Student: The target is a TrkA family potassium uptake protein from an Erysipelotrichia bacterium, with this sequence: MSKINTNKLTIIVGCGRLGAELANSISDNNGDVIIIDQNKDSLRRLSFSFGGIATVKDGTDIDVLKEVNIEKAGTVIAVTDDENTNIMIALMAKKYFNVKNVILRVHDNSKQPLYNDTDIHVICPSELTSKAVKEMMGGGK

The starting nanobody, numbered sequentially along its chain, is: QVQLQESGGGLVQAGGSLRLSCAASGNTFTPGLMGWYRQAPGKEREFVAAINIGGGTKYADSVKGRFTISRDNAKNTVYLQMNSLKPEDTAVYYCASLKGKYWGQGTQVTVSS

The two are predicted to dock like this:
Amino acid sequence: MSKINTNKLTIIVGCGRLGAELANSISDNNGDVIIIDQNKDSLRRLSFSFGGIATVKDGTDIDVLKEVNIEKAGTVIAVTDDENTNIMIALMAKKYFNVKNVILRVHDNSKQPLYNDTDIHVICPSELTSKAVKEMMGGGK
Amino acid sequence: QVQLQESGGGLVQAGGSLRLSCAASGNTFTPGLMGWYRQAPGKEREFVAAINIGGGTKYADSVKGRFTISRDNAKNTVYLQMNSLKPEDTAVYYCASLKGKYWGQGTQVTVSS
């Protein structure tokens, strides 16, 4: 992903390693970003120069999502450690709030029927990593 | 739109203390990196102190040990406690977003000898 569209608000739910990296990158490129995590300690992953907005709240709470202005967000990224939470947030963003660009992290594809007939962008890190490792195993031939 | 409002400036004798406040309005959640700058007459605006969302701080060498930056995220307010003030601390003090998007109007601090 060599380009990030940051001309509208990006909301990130989950301030783990990936969420914090994305938030830091968006902030460094002068994008508007709000990041949500229930755990205050997770915010330590944000860089010293992070200039966006962070909130310690429940990202599954529809009132919290409205408070962070999800209705005007261009992108919502659900990257908590809980796959079911991520699916719920992604479906709310896409189906209820009509956000155009919704990105969902899952652990595997076992729950695909919940979201496979949507235009939600799905990331499965274990599948991506496995593909990369297999390529390295065969790439020396 | 975020607005930054400084307060707490004034006239104080050398050795004295002042506490500046910077209130952010226009949102209900925690802004990221915030800072204080100052500008003396005829000089360029210079960095004083910064505080990030996690409470990490940085200070200019000229104020280290005398000034303390802090924040109250419930009030969306950043503070600068200025102790052991010197005449060379005389300046207009500005609160700013360190991404440069928002600045306050400034508050005058004057330290008499």

Tutor: All structures and outcomes here are computed by a structural model, so they are plausible but unconfirmed by measurement.

Student: What happens when the first candidate changes the binder's Leu33 to Asn, in CDR1?

Tutor: It scores below the starting design, which we keep. Neither has a reliable placement on the target, so there are no contacts to explain the difference.

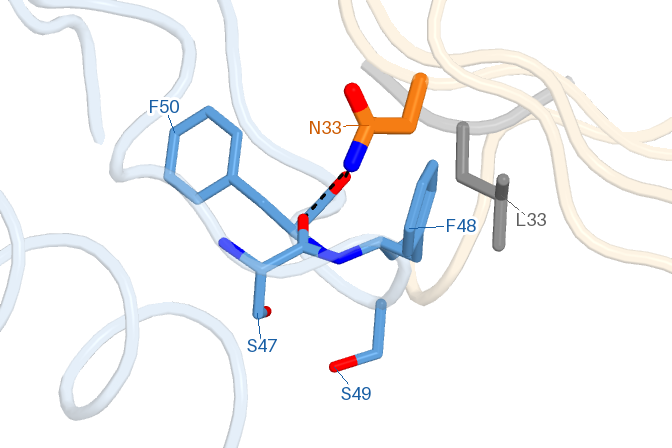
Leu33 to Asn near target Phe48, Ser49 and Phe50, with the old side chain gray, the new one orange and target residues blue. Here and below, any dashes link polar atoms that lie close in one sampled model; the discussion ignores those that don't recur across predictions.

Student: What about Thr28 to Tyr in CDR1, together with Gly54 to Asn in CDR2?

Tutor: The modelled interface improves, and this becomes the best design so far. The binder now settles into a credible pose. Tyr28 lies against the target's Lys57 and Glu67, and its backbone hydrogen-bonds to target Thr55. Asn54 forms a hydrogen bond with the backbone of target Leu43. Either mutation could help anchor the loops, but their shares can't be separated.

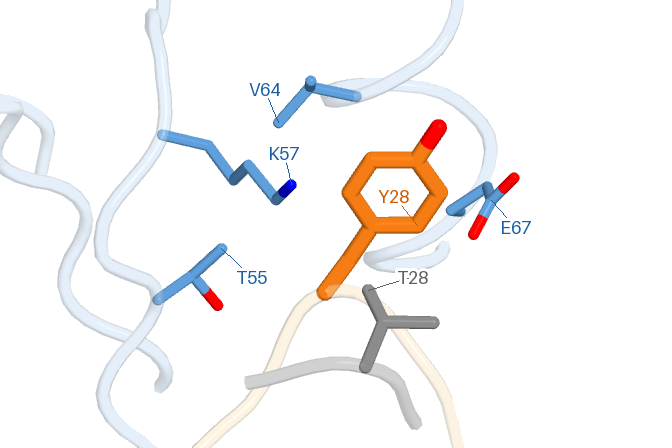
Thr28 to Tyr, with the earlier binder superimposed, beside target Thr55, Lys57, Val64 and Glu67.

Student: Building on that, how does Leu33 to Tyr fare?

Tutor: It is expected to be a much weaker binder. Leu33 rests against the target's Phe48 and Ser49 and makes a backbone-to-backbone hydrogen bond with its Phe50. With tyrosine, the model can no longer place the binder reliably, perhaps because the ring is too bulky. Leucine stays.

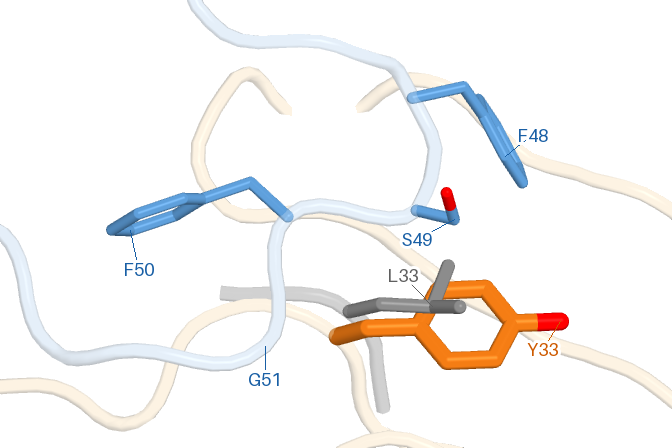
Leu33 to Tyr beside target Phe48, Ser49, Phe50 and Gly51.

Student: And Thr30 to Ile, also in CDR1?

Tutor: The calculation favors it, so it is carried forward. Thr30 holds the target's Ala54 through a backbone hydrogen bond alone. Isoleucine keeps that bond and also nestles against Ala54, while the binder's neighboring Phe29 gains contact with target Val68. A larger, nonpolar side chain seems to suit this hydrophobic patch.

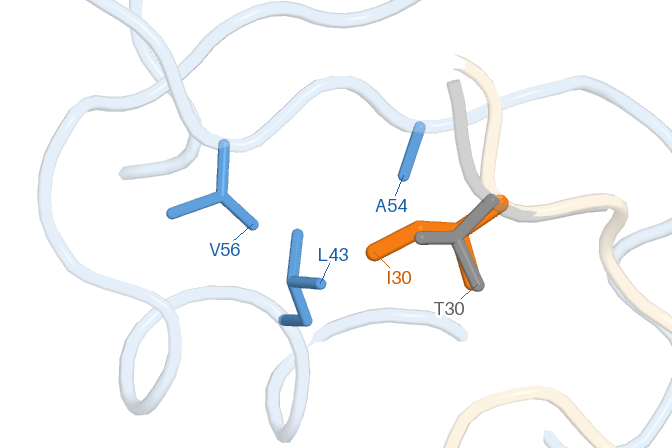
Thr30 to Ile near target Leu43, Ala54 and Val56.

Student: What does Thr57 to Ser do in CDR2?

Tutor: The prediction is essentially unchanged, and we keep threonine. Both side chains only graze the target's Phe48, so removing a methyl group probably matters little. The binder's Lys99 loses its packing against target Ser49, at no evident cost.

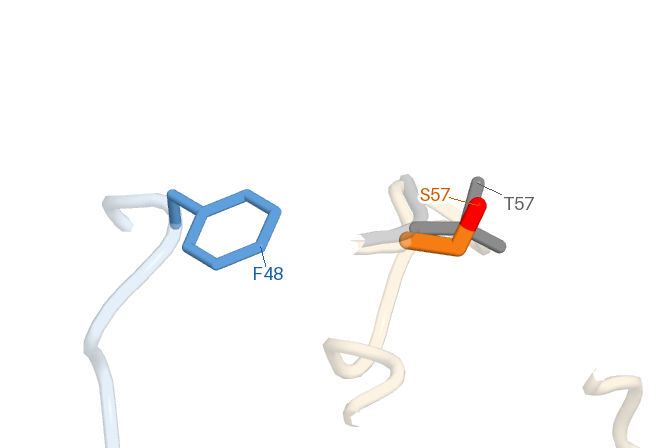
Thr57 to Ser beside target Phe48.

Student: Suppose we change Ile30 to Leu?

Tutor: That is predicted to diminish binding, so isoleucine remains. Leucine keeps both the backbone bond and the packing with target Ala54, so the contacts don't explain the drop. Isoleucine branches closer to the backbone, which may suit an extended chain lying along the target's strand.

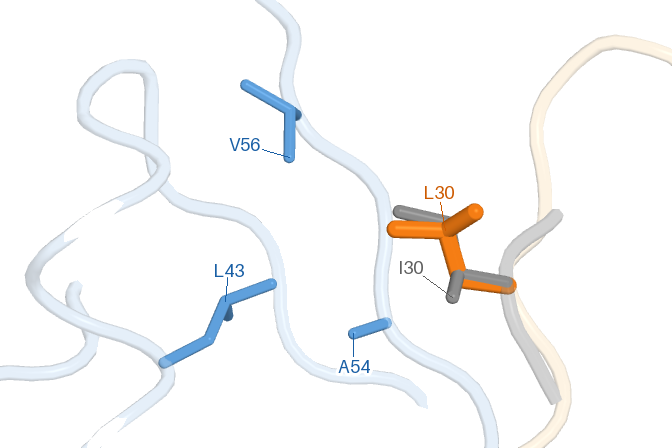
Ile30 to Leu near target Leu43, Ala54 and Val56.

Student: How about Pro31 to Phe in CDR1, with Lys99 to Asp in CDR3?

Tutor: The modelled interface deteriorates sharply, and neither is kept. Pro31 only brushes the target's Gly52 and Ile53, whereas Phe31 makes fuller contact with that isoleucine. But Lys99 forms a salt bridge with target Asp28, hydrogen-bonds to the backbone of Ser27 and Ser49, and lies against Ser49 and Gly51. Asp99 retains just a slight touch on Gly51, and the binder's Leu98 comes away from target Gly52. Putting a negative charge near Asp28 is a likely cause, though losing the rigid proline could contribute too.

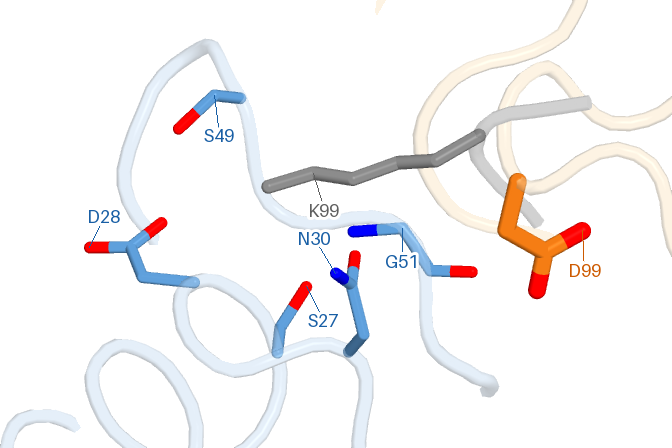
Lys99 to Asp near target Ser27, Asp28, Asn30, Ser49 and Gly51.

Student: What comes of Leu98 to Gly, in CDR3?

Tutor: It is expected to be a stronger binder and becomes the best design so far. Leucine sits against the target's Gly52, while glycine only skims Gly51, and the binder's Lys99 gives up its hydrogen bond and packing with target Ser49. Those losses don't account for a gain. Possibly glycine relieves crowding or lets the loop bend more comfortably.

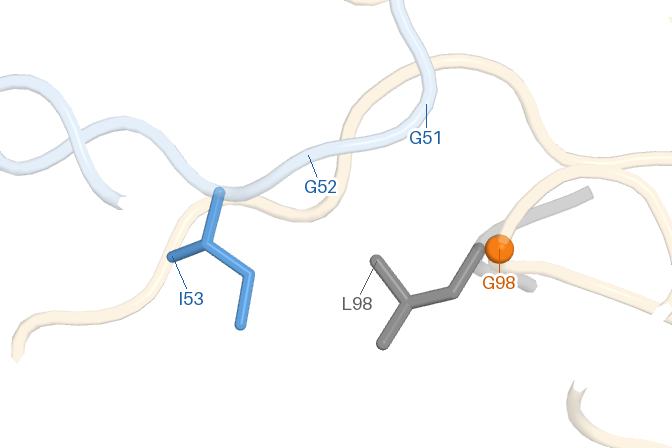
Leu98 to Gly beside target Gly51, Gly52 and Ile53.

Student: And Lys101 to Ile, in the same loop?

Tutor: It scores far below the best design so far, so lysine stays. Lys101 makes a salt bridge with the target's Asp32, and both touches and hydrogen-bonds to its Asn30, the bond going to the backbone. Isoleucine preserves only the touch. This acidic spot appears to need the charged tip of lysine.

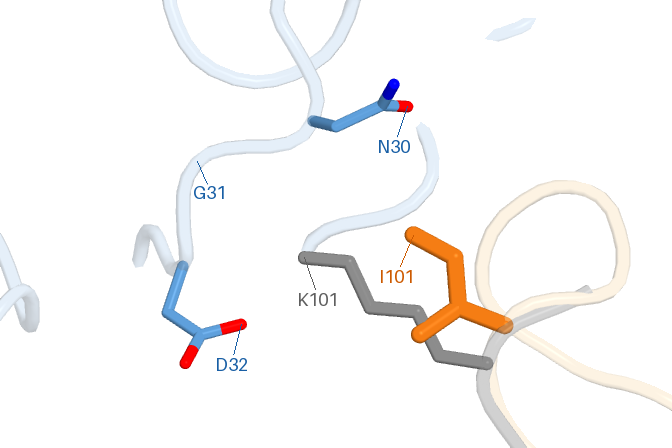
Lys101 to Ile near target Asn30, Gly31 and Asp32.

Student: What if we try Ile30 to Val?

Tutor: The calculation strongly disfavors it, and we keep isoleucine. The backbone bond to target Ala54 survives, but the packing against it disappears. Valine branches like isoleucine but is shorter, as threonine is, while leucine has the size but a different shape. Together they suggest that both reach and shape matter here.

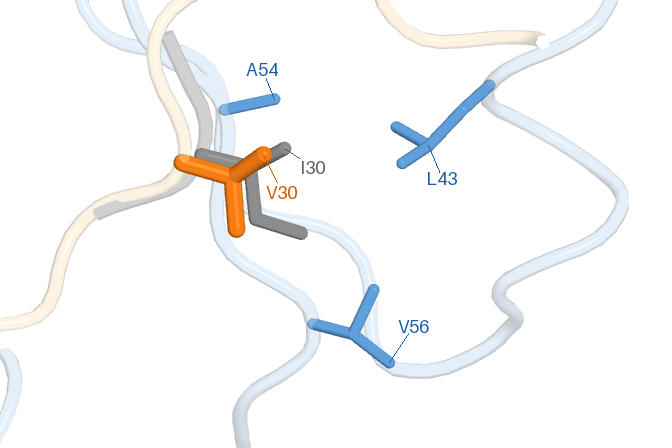
Ile30 to Val near target Leu43, Ala54 and Val56.

Student: How does Asn52 to Ser turn out in CDR2?

Tutor: It is predicted to boost binding, and is carried forward. Both residues lie against the target's Phe48, but with serine in place, the binder's Asn54 gains a hydrogen bond to the backbone of target Leu46. The smaller side chain may let CDR2 settle closer.

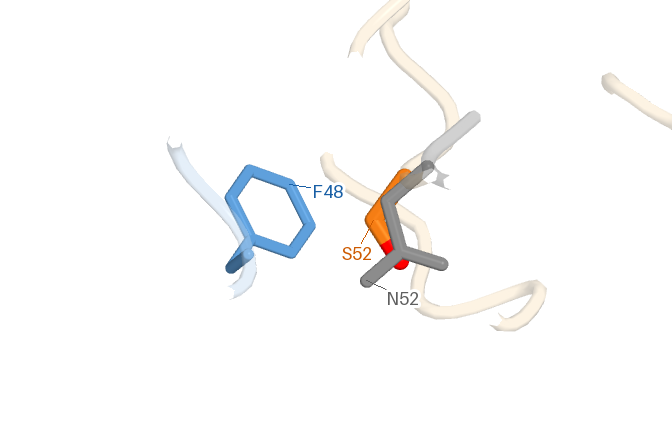
Asn52 to Ser beside target Phe48.

Student: What about Thr57 to Trp?

Tutor: It scores about level with the best design so far, so threonine stays. Even this large ring makes only glancing contact with target Phe48. With serine also neutral, position 57 looks peripheral to the interface.

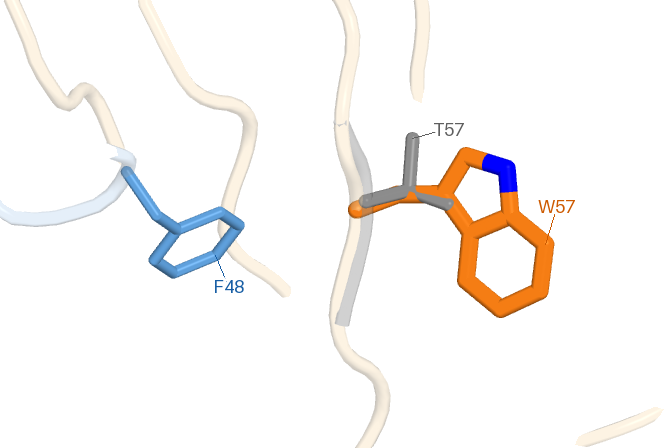
Thr57 to Trp beside target Phe48.

Student: What follows from pairing Tyr28 to Gln with Leu33 to Trp?

Tutor: The pair is expected to weaken binding greatly and is dropped. Gln28 makes a backbone hydrogen bond to target Thr55 but lacks the tyrosine's contacts with Lys57 and Glu67. Trp33 keeps the leucine's contact with target Phe48 and backbone bond with Phe50, and adds Ser49, while the binder's Lys99 shifts from target Gly51 to Ser49. Losing the ring at 28 could be costly, and so could bulk at 33, given the earlier tyrosine there. This candidate can't distinguish them.

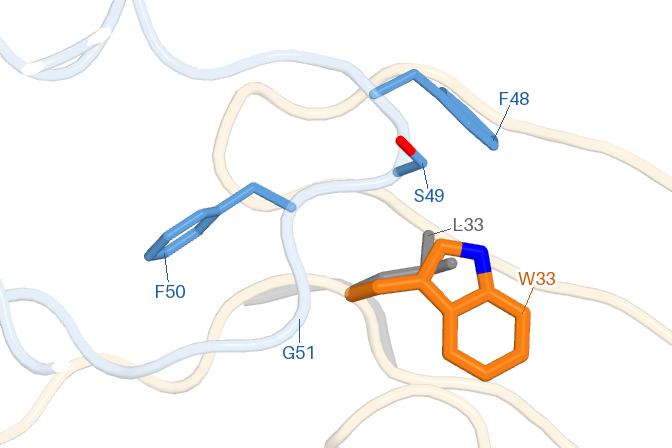
Leu33 to Trp beside target Phe48, Ser49, Phe50 and Gly51.

Student: And Gly32 to Tyr, in CDR1?

Tutor: The modelled interface deteriorates markedly, so glycine remains. Gly32 makes a backbone-to-backbone hydrogen bond with target Gly52. Tyrosine keeps it, touches the target's Leu46, Phe48 and Phe50, and bonds to the Leu46 backbone. The binder's Ala50 also reaches target Phe48. However, the binder's Leu33 loses its backbone bond with Phe50, and its Ile53 and Asn54 both lose hold of Leu46. The ring seems to win its contacts by displacing its neighbors.

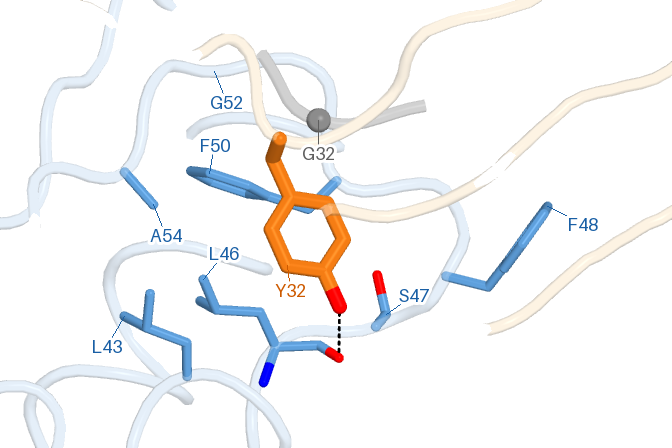
Gly32 to Tyr among target Leu46, Phe48, Phe50 and Gly52.

Student: How do Gly56 to Lys in CDR2 and Gly98 to Leu in CDR3 fare together?

Tutor: They are disfavored by the calculation, and both glycines stay. Lys56 turns a faint touch on target Phe48 into real contact, and Leu98 presses against target Gly51 and Gly52 where glycine hardly reaches. Restoring leucine undoes an earlier gain, so it is a reasonable suspect, but the lysine's own effect is unknown.

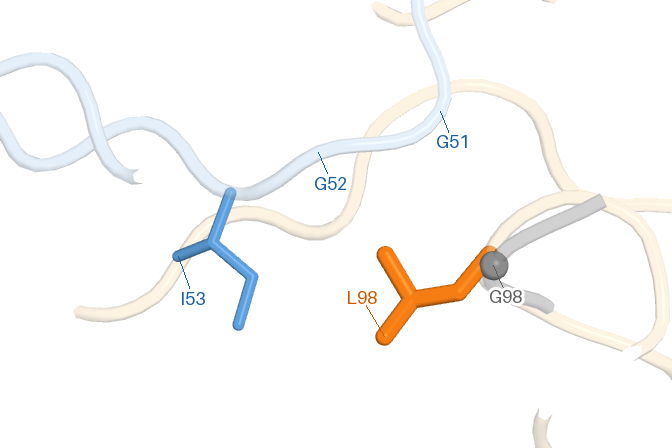
Gly98 to Leu beside target Gly51, Gly52 and Ile53.

Student: What does Gly32 to Ser do?

Tutor: It scores far below the best design so far and is not kept. Serine retains the backbone pairing with target Gly52, adds hydrogen bonds to the backbone of Phe50 and Gly52, and touches Phe50. Yet the binder's Ile53 again parts from target Leu46. Since small and large replacements both cost so much, I infer that this position needs glycine's lack of a side chain, or its backbone freedom.

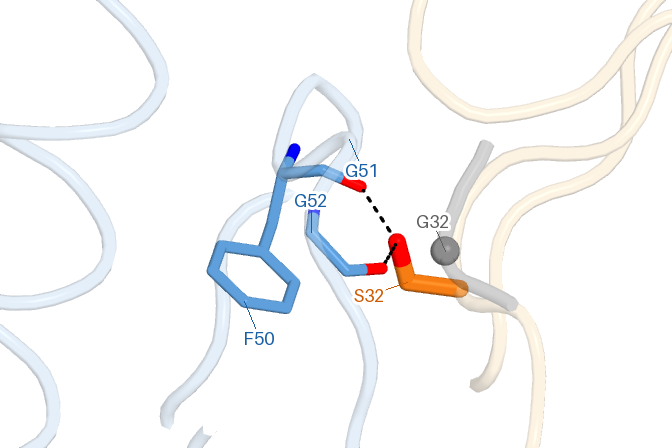
Gly32 to Ser beside target Phe50, Gly51 and Gly52.

Student: And Ile30 to Val combined with Ser52 to Asp?

Tutor: This is predicted to diminish binding substantially, so neither is adopted. At this point, isoleucine and valine both show just the backbone bond with target Ala54. Asp52 touches target Phe48 as serine does, but the binder's Asn54 loses its bond to target Leu46, which is also absent with asparagine at 52. Valine alone was already very costly, so we can't say how much the aspartate adds.

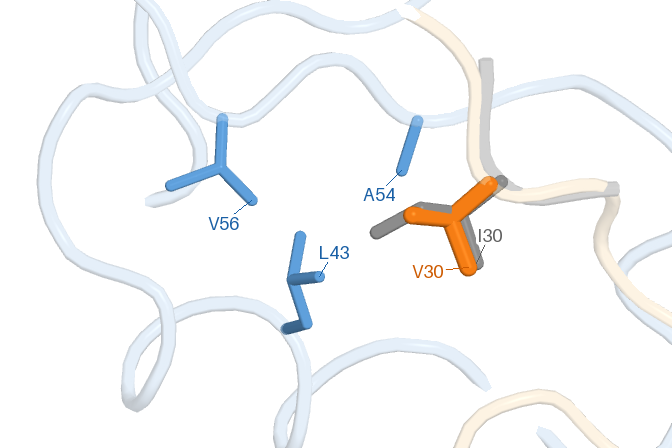
Ile30 to Val near target Leu43, Ala54 and Val56.

Student: Which design comes out best overall?

Tutor: The one carrying Thr28 to Tyr, Thr30 to Ile, Asn52 to Ser, Gly54 to Asn and Leu98 to Gly. It scores far above the start, and its interface is predicted with confidence. Its sequence is: QVQLQESGGGLVQAGGSLRLSCAASGNYFIPGLMGWYRQAPGKEREFVAAISINGGTKYADSVKGRFTISRDNAKNTVYLQMNSLKPEDTAVYYCASGKGKYWGQGTQVTVSS

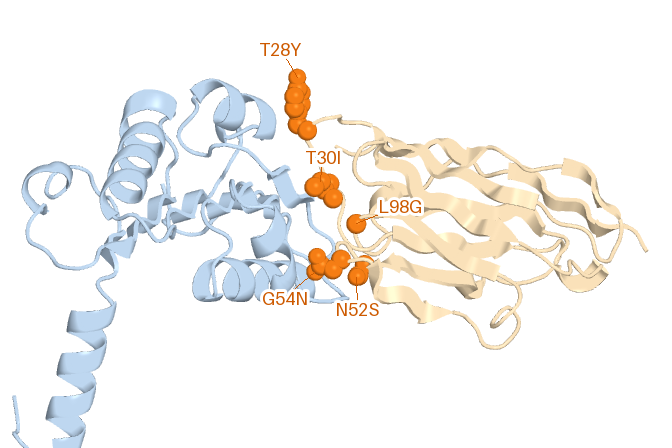
The whole final complex, with the target pale blue, the binder pale orange and the side chains that differ from the start as orange spheres.

Student: So what does this target want from a binder?

Tutor: The predictions favor a CDR1 that pairs backbone to backbone with the target, through binder positions 30, 32 and 33 to target Ala54, Gly52 and Phe50. They prefer isoleucine at 30, glycine at 32 and the moderately sized leucine at 33, against target Phe48. Aromatic rings extend this surface, with Tyr28 on the target's Lys57 and Glu67 and Phe29 on its Ile53, Glu67 and Val68, though neither is tested alone.

In CDR2, the favored arrangement has a small serine at 52 beside target Phe48, Ile53 against target Leu46, and Asn54 bonding to the backbone of target Leu43 and Leu46. Position 57 tolerates both small and large residues. In CDR3, the predictions favor glycine at 98 and lysines at 99 and 101, facing the target's Asp28 and Asp32.

They argue against removing those positive charges, shortening or reshaping Ile30, placing a large ring at 33, or adding a side chain at 32, even one that makes new contacts of its own.